# Substitutions in a minibinder for a DUF4142 domain-containing protein

The target is a DUF4142 domain-containing protein from Gammaproteobacteria.

Target sequence: MNTQLLKTILRASALTACLCAFSLSQVETLTAADYVAMELEARQITLDGVRDRLALLQANAGLDTQLAGDSDTQQQVDDVFQQYGMTLSSALAWATQHRQAIDDYLAQHPAQQAEYDRIARELETVSTQIQALVNQ

Starting binder: NKEEFALYVIELAKKYKEKGESFEIFFTAYINNGVFAPIFDEEPESFEEFLDALRDYVEENIKDEEAREKLLKEIEELR

Here is the predicted structure of the unmutated complex.
Amino acid sequence: MNTQLLKTILRASALTACLCAFSLSQVETLTAADYVAMELEARQITLDGVRDRLALLQANAGLDTQLAGDSDTQQQVDDVFQQYGMTLSSALAWATQHRQAIDDYLAQHPAQQAEYDRIARELETVSTQIQALVNQ
Amino acid sequence: NKEEFALYVIELAKKYKEKGESFEIFFTAYINNGVFAPIFDEEPESFEEFLDALRDYVEENIKDEEAREKLLKEIEELR
């Protein structure tokens, strides 16, 4: 067995170890910063979806069109979670497990807290408009 | 209109049952965007309580008897 074959074996082993570490690192590297970025992106997509539903209601779009729009919005949110290796279920569990870390992070990052507040205000506005149309 | 809204909520509930998701996931997916706001004064703690509130909404708000009875039947089929 010559030294060139031994070097090839060592390189393959190191590559395999990196792939395993990468998988473990992805699970272990989710941080409060990652969670906040993920959740804000998902909440913005949700807001945009609710705005689209308001426009559909104003145009008297049928139920099937409204439901298709909701499904499209939910797929976009699921895609955001999947970019972080998460589902809605696992994201909720992660947030419950790490509530203090999320709170501490946001206390140090008022711009991101302001984004949560902005989205919440805009959702309340659009939801009120939808409720008015529903109750007409 | 209120009849169309009730149908919309019923169709969302049907999708929840087809997926087999927990009630917490279903409710979280739609409560934060205000979908259920016209129905609830208090947050339901279960799918059964959600359906009870939806039934109450339909009984109170859907005046056409034929439409009301159809919607109530669909709600009972979800239980």

All structures and outcomes described here were predicted by computation, and none was measured in an experiment.

## I25V, A29S and N33P

In the starting binder, Ile25 lay against target Leu88 and Ser89, and Ala29 grazed Gln74 and Leu88. Binder Asn33 touched target Val50 and made a backbone hydrogen bond to Ser127.

With these three substitutions the modelled interface deteriorated, and the starting design remained the current lead. Val25 and Ser29 kept similar contacts, but the binder shifted and Pro33 met target Thr46, Val50 and Leu123. Proline has no backbone NH and restricts the chain, which may explain why the Ser127 bond disappeared.

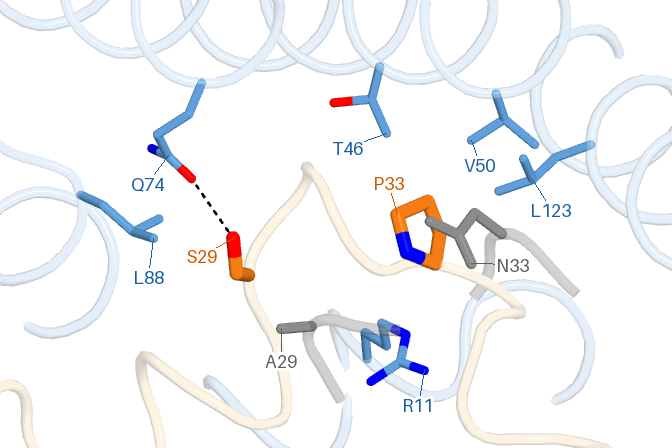
N33P and A29S near target Thr46, Val50, Gln74, Leu88 and Leu123, with old side chains gray, new ones orange and target residues blue. Here and below, any dashes link polar atoms that lie close in one sampled model; the text goes by what most predictions agree on, which may be fewer bonds.

## E4Q, F5W and N33G

Binder Glu4 brushed the target around Leu63 and Gln66, Phe5 rested on Val134, and Asn33 bonded to Ser127.

This mutant was far inferior by the score. Trp5 reached target Leu57 and Ile130 as well as Val134, but Gln4 had no stable contact and Gly33 lacked the Ser127 bond. In the altered pose, binder Lys2 also stopped packing against target Val134. The larger ring's gains apparently could not offset these losses.

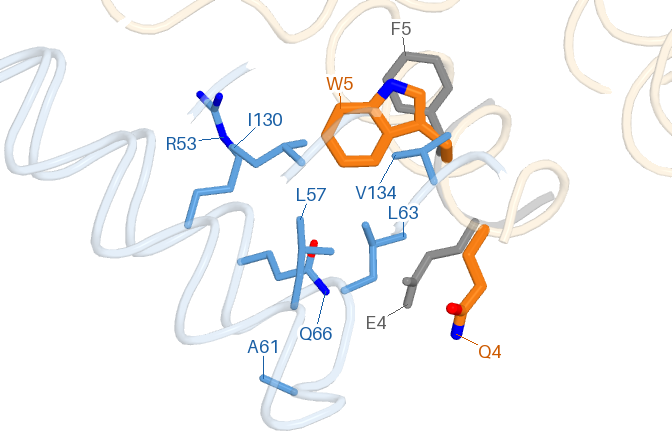
F5W and E4Q with target Leu57, Leu63, Gln66, Ile130 and Val134.

## N1F, Y8S and A29V

Binder Tyr8, in the first helix, nestled against target Arg53, Leu63, Gln66 and Leu67. Asn1 and Ala29 made only glancing contacts, near target Val134 and Leu88 respectively.

The substitutions were predicted to diminish binding sharply, and no reliable pose emerged. Tyr8 was the likeliest loss, since serine is too small to cover the surface an aromatic ring spans.

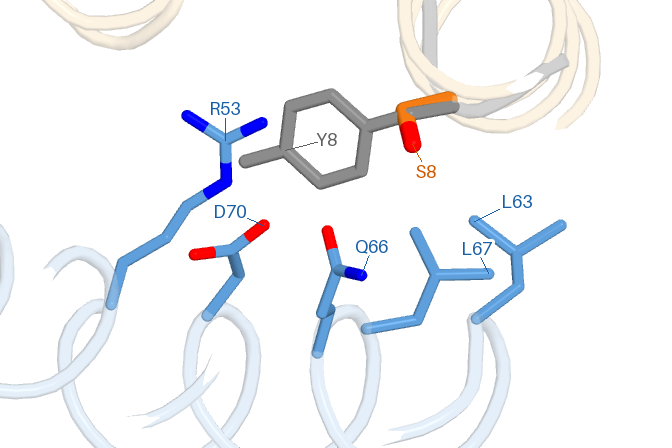
Y8S, overlaid on the earlier design's pose, with target Arg53, Leu63, Gln66, Leu67 and Asp70.

## N1E, L7I and Y8N

Binder Asn1 skimmed the target's C-terminal end, Leu7 just reached Leu63, and Tyr8 filled the patch between Arg53 and Leu67.

The modelled interface deteriorated severely, leaving the binder's placement uncertain. Asparagine can form hydrogen bonds, but probably offered too little nonpolar surface for the target's two leucines.

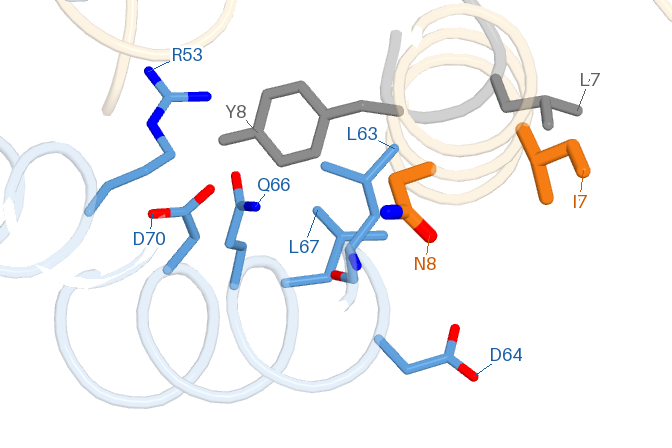
Y8N and L7I with target Arg53, Leu63, Gln66, Leu67 and Asp70.

## G34S, F36Y and P38I

All three positions lay in the binder's third helix. Gly34 hardly touched target Ser127, Phe36 had no consistent partner, and Pro38 leaned on target Gln131.

The modelled interface improved, and this mutant became the current lead. Ser34 sat against target Ser127 and made a backbone hydrogen bond to it, while Ile38 covered both Gln131 and Val134. Tyr36 made no lasting contact. As the pose adjusted, binder Asn33 traded target Val50 for Leu123. The added bond and nonpolar packing plausibly helped, though their contributions could not be separated.

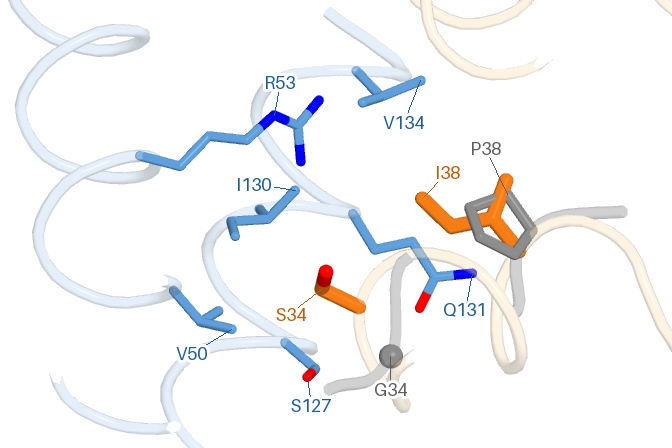
G34S and P38I with target Ser127, Ile130, Gln131 and Val134.

## K2L, Y8F and L12R

In the current lead, Lys2 touched target Val134 and Asn135, with a backbone-to-backbone hydrogen bond to Val134. Binder Tyr8 now hydrogen-bonded to target Asp70, and Leu12 grazed Leu67 and Asp70.

Predicted binding fell steeply. Phe8 preserved the ring's packing and Arg12 formed a salt bridge with target Asp70, but the hydrogen bonds from binder positions 2 and 8 were gone. Phenylalanine lacks tyrosine's hydroxyl, and the new charge pair seemingly did not compensate in a pose that also lost packing on target Leu88 and Leu123.

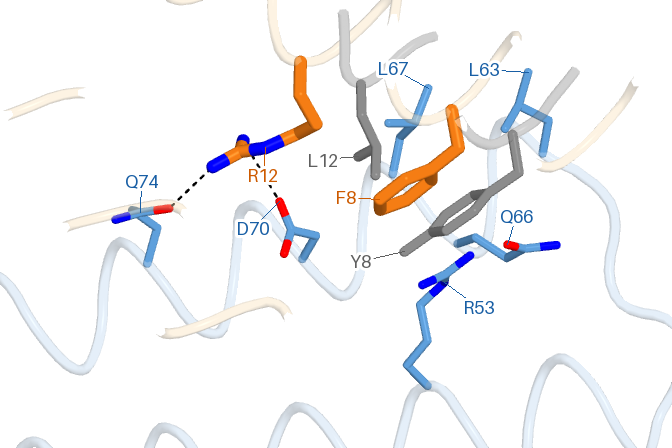
Y8F and L12R with target Arg53, Leu63, Leu67 and Asp70.

## A37S, I39L and E74M

Binder Ala37 lightly touched target Gln131. Neither Ile39 nor Glu74, in the fifth helix, engaged the target consistently.

This mutant was superior by the score and took over as the current lead. Ser37 only skimmed target Ser127 and Gln131, while Leu39 and Met74 found no regular partners. The contacts did not explain the gain.

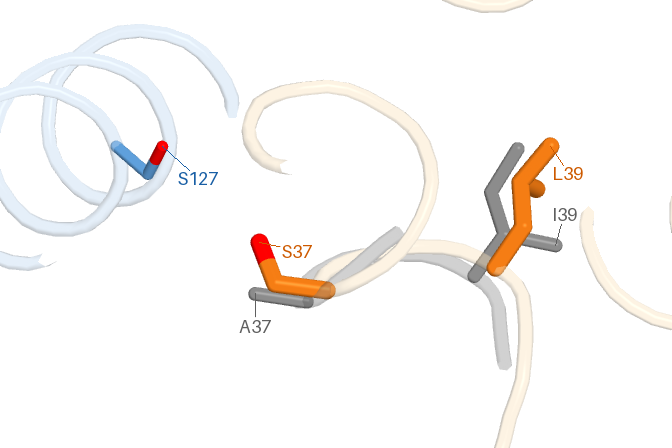
A37S and I39L with target Ser127.

## E11M, Y36E and I38R

Binder Glu11 lay on target Leu67 and Ile38 on Gln131 and Val134. In this lead, Tyr36 packed against target Arg11 and hydrogen-bonded to it.

A large deterioration of the modelled interface followed. Met11 retained target Leu67 and Glu36 moved onto Gln131, but Arg38 scarcely reached Gln131 and abandoned Val134. Binder Asn33 also lost its Ser127 bond as the pose changed. A charged residue at position 38 probably suited the target's valine poorly.

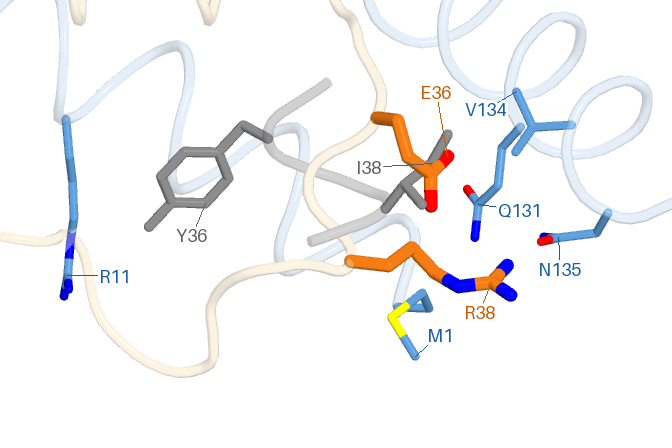
I38R and Y36E with target Arg11, Gln131, Val134 and Asn135.

## F5H, N33F and S37F

Binder Phe5 contacted target Val134, Asn33 touched Leu123 and bonded to Ser127, and Ser37 lay at the edge of Ser127 and Gln131.

By the score, the mutant fell far below the current lead. His5 stayed on target Val134, but Phe33 had no stable partner and Phe37 merely grazed target Leu5. Binder Ser34 no longer packed on Ser127, suggesting that the two bulky rings displaced the third helix.

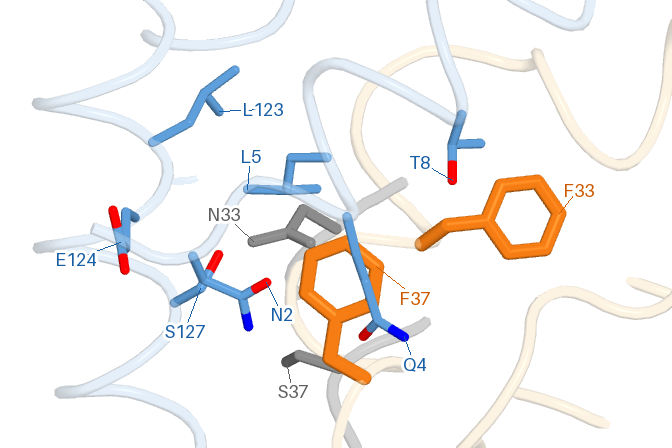
N33F and S37F with target Leu5, Leu123, Glu124 and Ser127.

## T28V, N33L and I38E

Binder Thr28 rested on target Ala14 and Leu88, Asn33 held its bond to Ser127, and Ile38 covered Gln131 and Val134.

Together the substitutions were predicted to diminish binding. Val28 loosened from target Leu88, and Leu33 touched Glu124 and Ser127 without a hydrogen bond. Glu38 bonded to target Asn135 but gave up isoleucine's packing. Putting a nonpolar group beside the serine and a charge near the valine likely mismatched both sites.

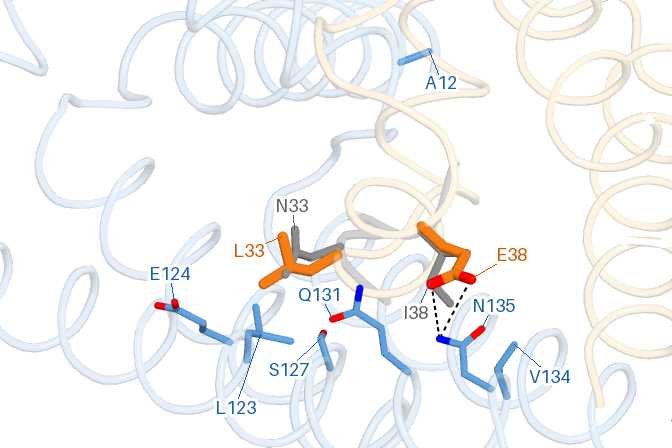
N33L and I38E with target Glu124, Ser127, Gln131, Val134 and Asn135.

## L12I, S22T and E66K

Binder Leu12 made faint contact with target Leu67 and Asp70. Ser22, in a loop, and Glu66, in the fifth helix, had no persistent target contacts.

These substitutions were predicted to boost binding, and all three were carried into a new current lead. None of the new residues touched the target steadily, so any benefit was presumably indirect.

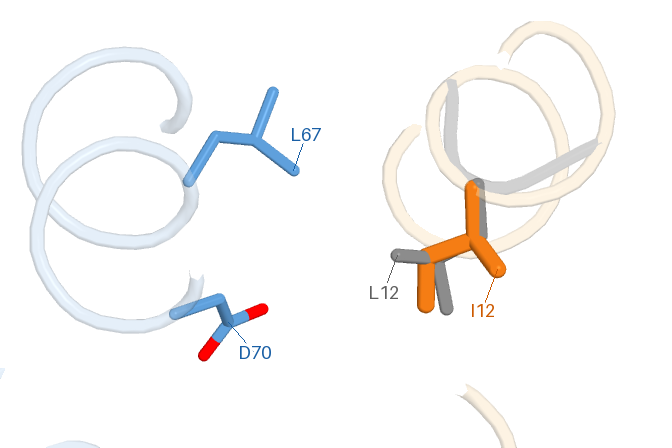
L12I with target Leu67 and Asp70.

## N1H, N32R and N33R

Binder Asn1 brushed target Leu133 and Val134, and Asn32 brushed Thr46 and Val50. Binder Asn33 sat against target Leu123 and bonded to Ser127.

The modelled interface deteriorated greatly. His1 gained packing on target Val134, but Arg32 found no partner and Arg33 moved to Thr46. Both binder positions 33 and 34 lost their Ser127 bonds, perhaps because the long arginines could not fit the former arrangement.

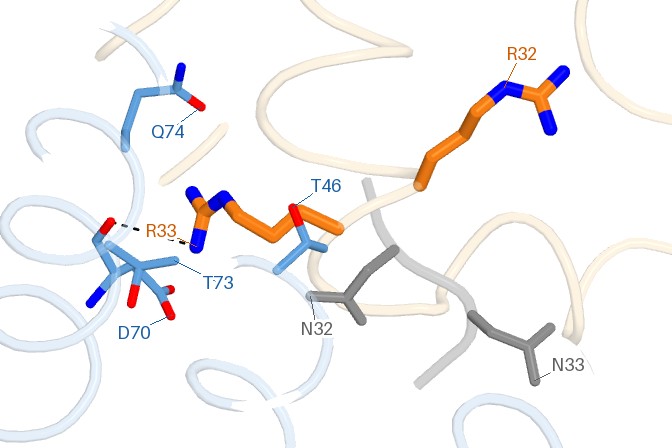
N33R and N32R, with the old binder overlaid on the new pose, beside target Thr46, Asp70, Thr73 and Gln74.

## E11Q, A29T and Y30F

Binder Glu11 lay along target Leu67. In the second helix, Ala29 and Tyr30 just reached target Gln74, with Ala29 also near Leu88.

The mutant proved markedly inferior by the score. Gln11 kept target Leu67, Thr29 pressed on Gln74, and Phe30 lost its slight contact. The pose shifted, but these modest contact changes did not account for so large a drop.

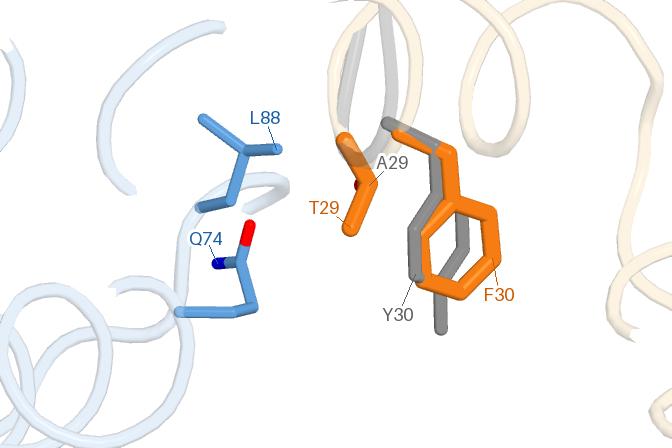
A29T and Y30F, with the old binder overlaid on the new pose, beside target Gln74 and Leu88.

## F5E, E11I and I25L

Binder Phe5, Glu11 and Ile25 rested on target Val134, Leu67 and Ser89 respectively.

Predicted binding was greatly diminished. Glu5 and Ile11 retained only marginal contacts, and Leu25 none that lasted. The repositioned binder also lost the bonds from Lys2 to target Val134 and from Glu4 to target Gln66. A carboxylate in place of the ring beside Val134 may have loosened the first helix.

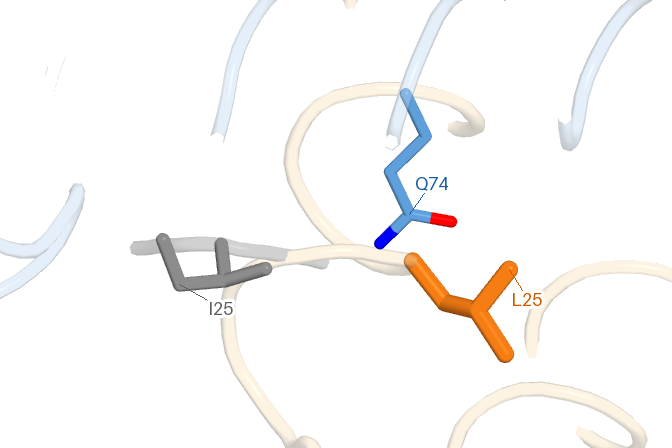
I25L, with the old binder overlaid on the new pose, beside target Gln74.

## A29Y, N33F and S34G

Binder Ala29 grazed target Gln74 and Leu88, while Asn33 and Ser34 each hydrogen-bonded to target Ser127.

The modelled interface suffered a major deterioration. Tyr29 packed against target Leu88 and Phe33 against Thr46 and Val50, but Gly34 only skimmed Ser127 and Ile130. Both Ser127 bonds vanished, as did the backbone bond from binder Lys2 to target Val134. Extra aromatic packing appeared to be a poor exchange for these polar anchors.

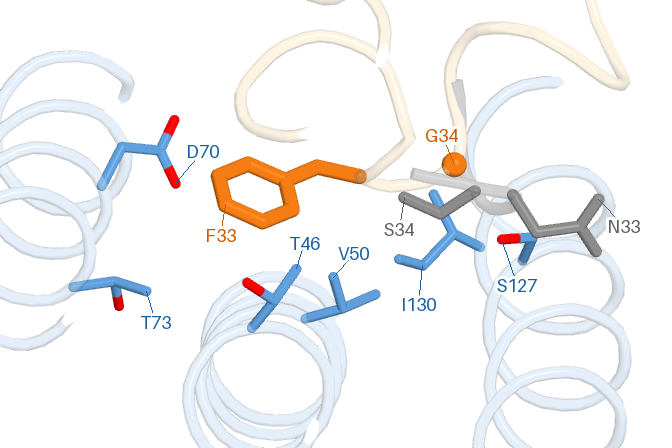
N33F and S34G, with the old binder overlaid on the new pose, beside target Thr46, Val50, Ser127 and Ile130.

## E4Q, A29G and Y57P

Binder Glu4 hydrogen-bonded to target Gln66. Ala29 lay close to target Gln74 and Leu88, and Tyr57, in the fourth helix, lightly touched Val134.

This mutant scored far below the current lead and yielded no trustworthy pose. Glycine and proline both tend to destabilize helices, so damage to the binder's fold was one possible cause.

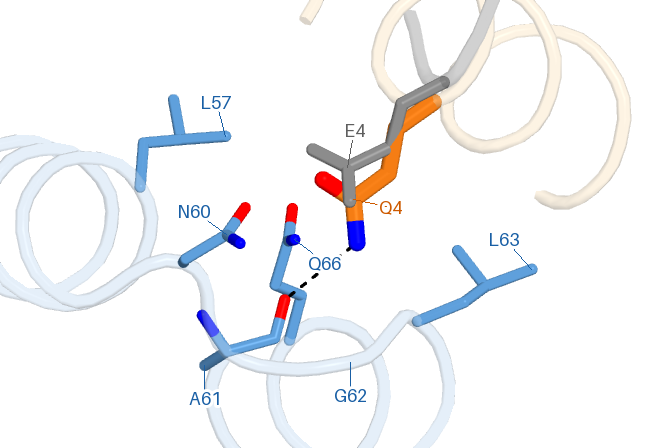
E4Q with target Leu57, Ala61, Leu63 and Gln66.

## K2I, Y8R and L72E

Binder Lys2 held target Val134 and Asn135, and Tyr8 packed around Arg53, Leu63 and Leu67 while bonding to Asp70. Binder Leu72 had no regular target contact.

The substitutions were predicted to diminish binding drastically, and the complex could not be modelled with confidence. Arg8 removed the ring and would have put a positive charge beside target Arg53, while Glu72 may have disturbed the binder's own packing.

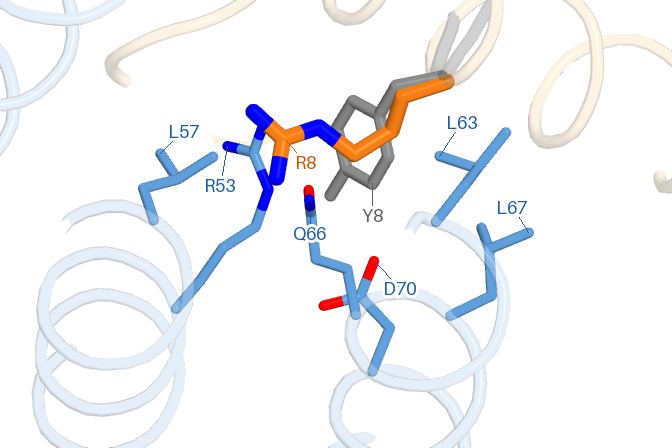
Y8R, overlaid on the earlier design's pose, with target Arg53, Leu63, Leu67 and Asp70.

## The final design and the target's preferences

The best design carried L12I, S22T, G34S, F36Y, A37S, P38I, I39L, E66K and E74M. It was far superior to the starting binder by the score, and its interface was predicted with confidence.

Final binder: NKEEFALYVIEIAKKYKEKGETFEIFFTAYINNSVYSILFDEEPESFEEFLDALRDYVEENIKDEKAREKLLKMIEELR

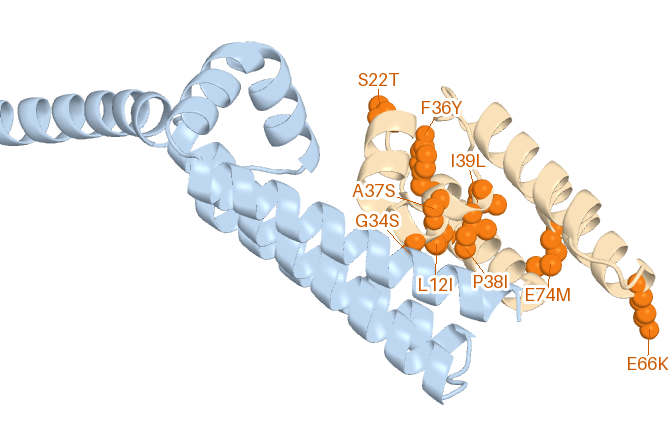
The whole final complex, with the target pale blue, the binder pale orange and side chains that differ from the start as orange spheres.

Every mutant combined three substitutions, so preferences at single positions remain inferences. In the binder's first helix, the predictions favored Tyr8, with a ring for target Arg53, Leu63 and Leu67 and a hydroxyl suited to Asp70. They also favored keeping Lys2 and Phe5 on target Val134, Glu4 bonded to Gln66, and Glu11 along Leu67. In the second helix, Ile25 and Thr28 supplied compact, branched side chains for target Leu88, Ser89 and Leu92.

In the third helix, the predictions favored small polar residues, Asn33 and Ser34, bonded to target Ser127, and a nonpolar Ile38 over Gln131 and Val134. They disfavored charge at binder position 38, helix-breaking substitutions at 29 and 57, and every tested replacement of Phe5, Tyr8, Ala29 or Asn33, even when it brought new contacts.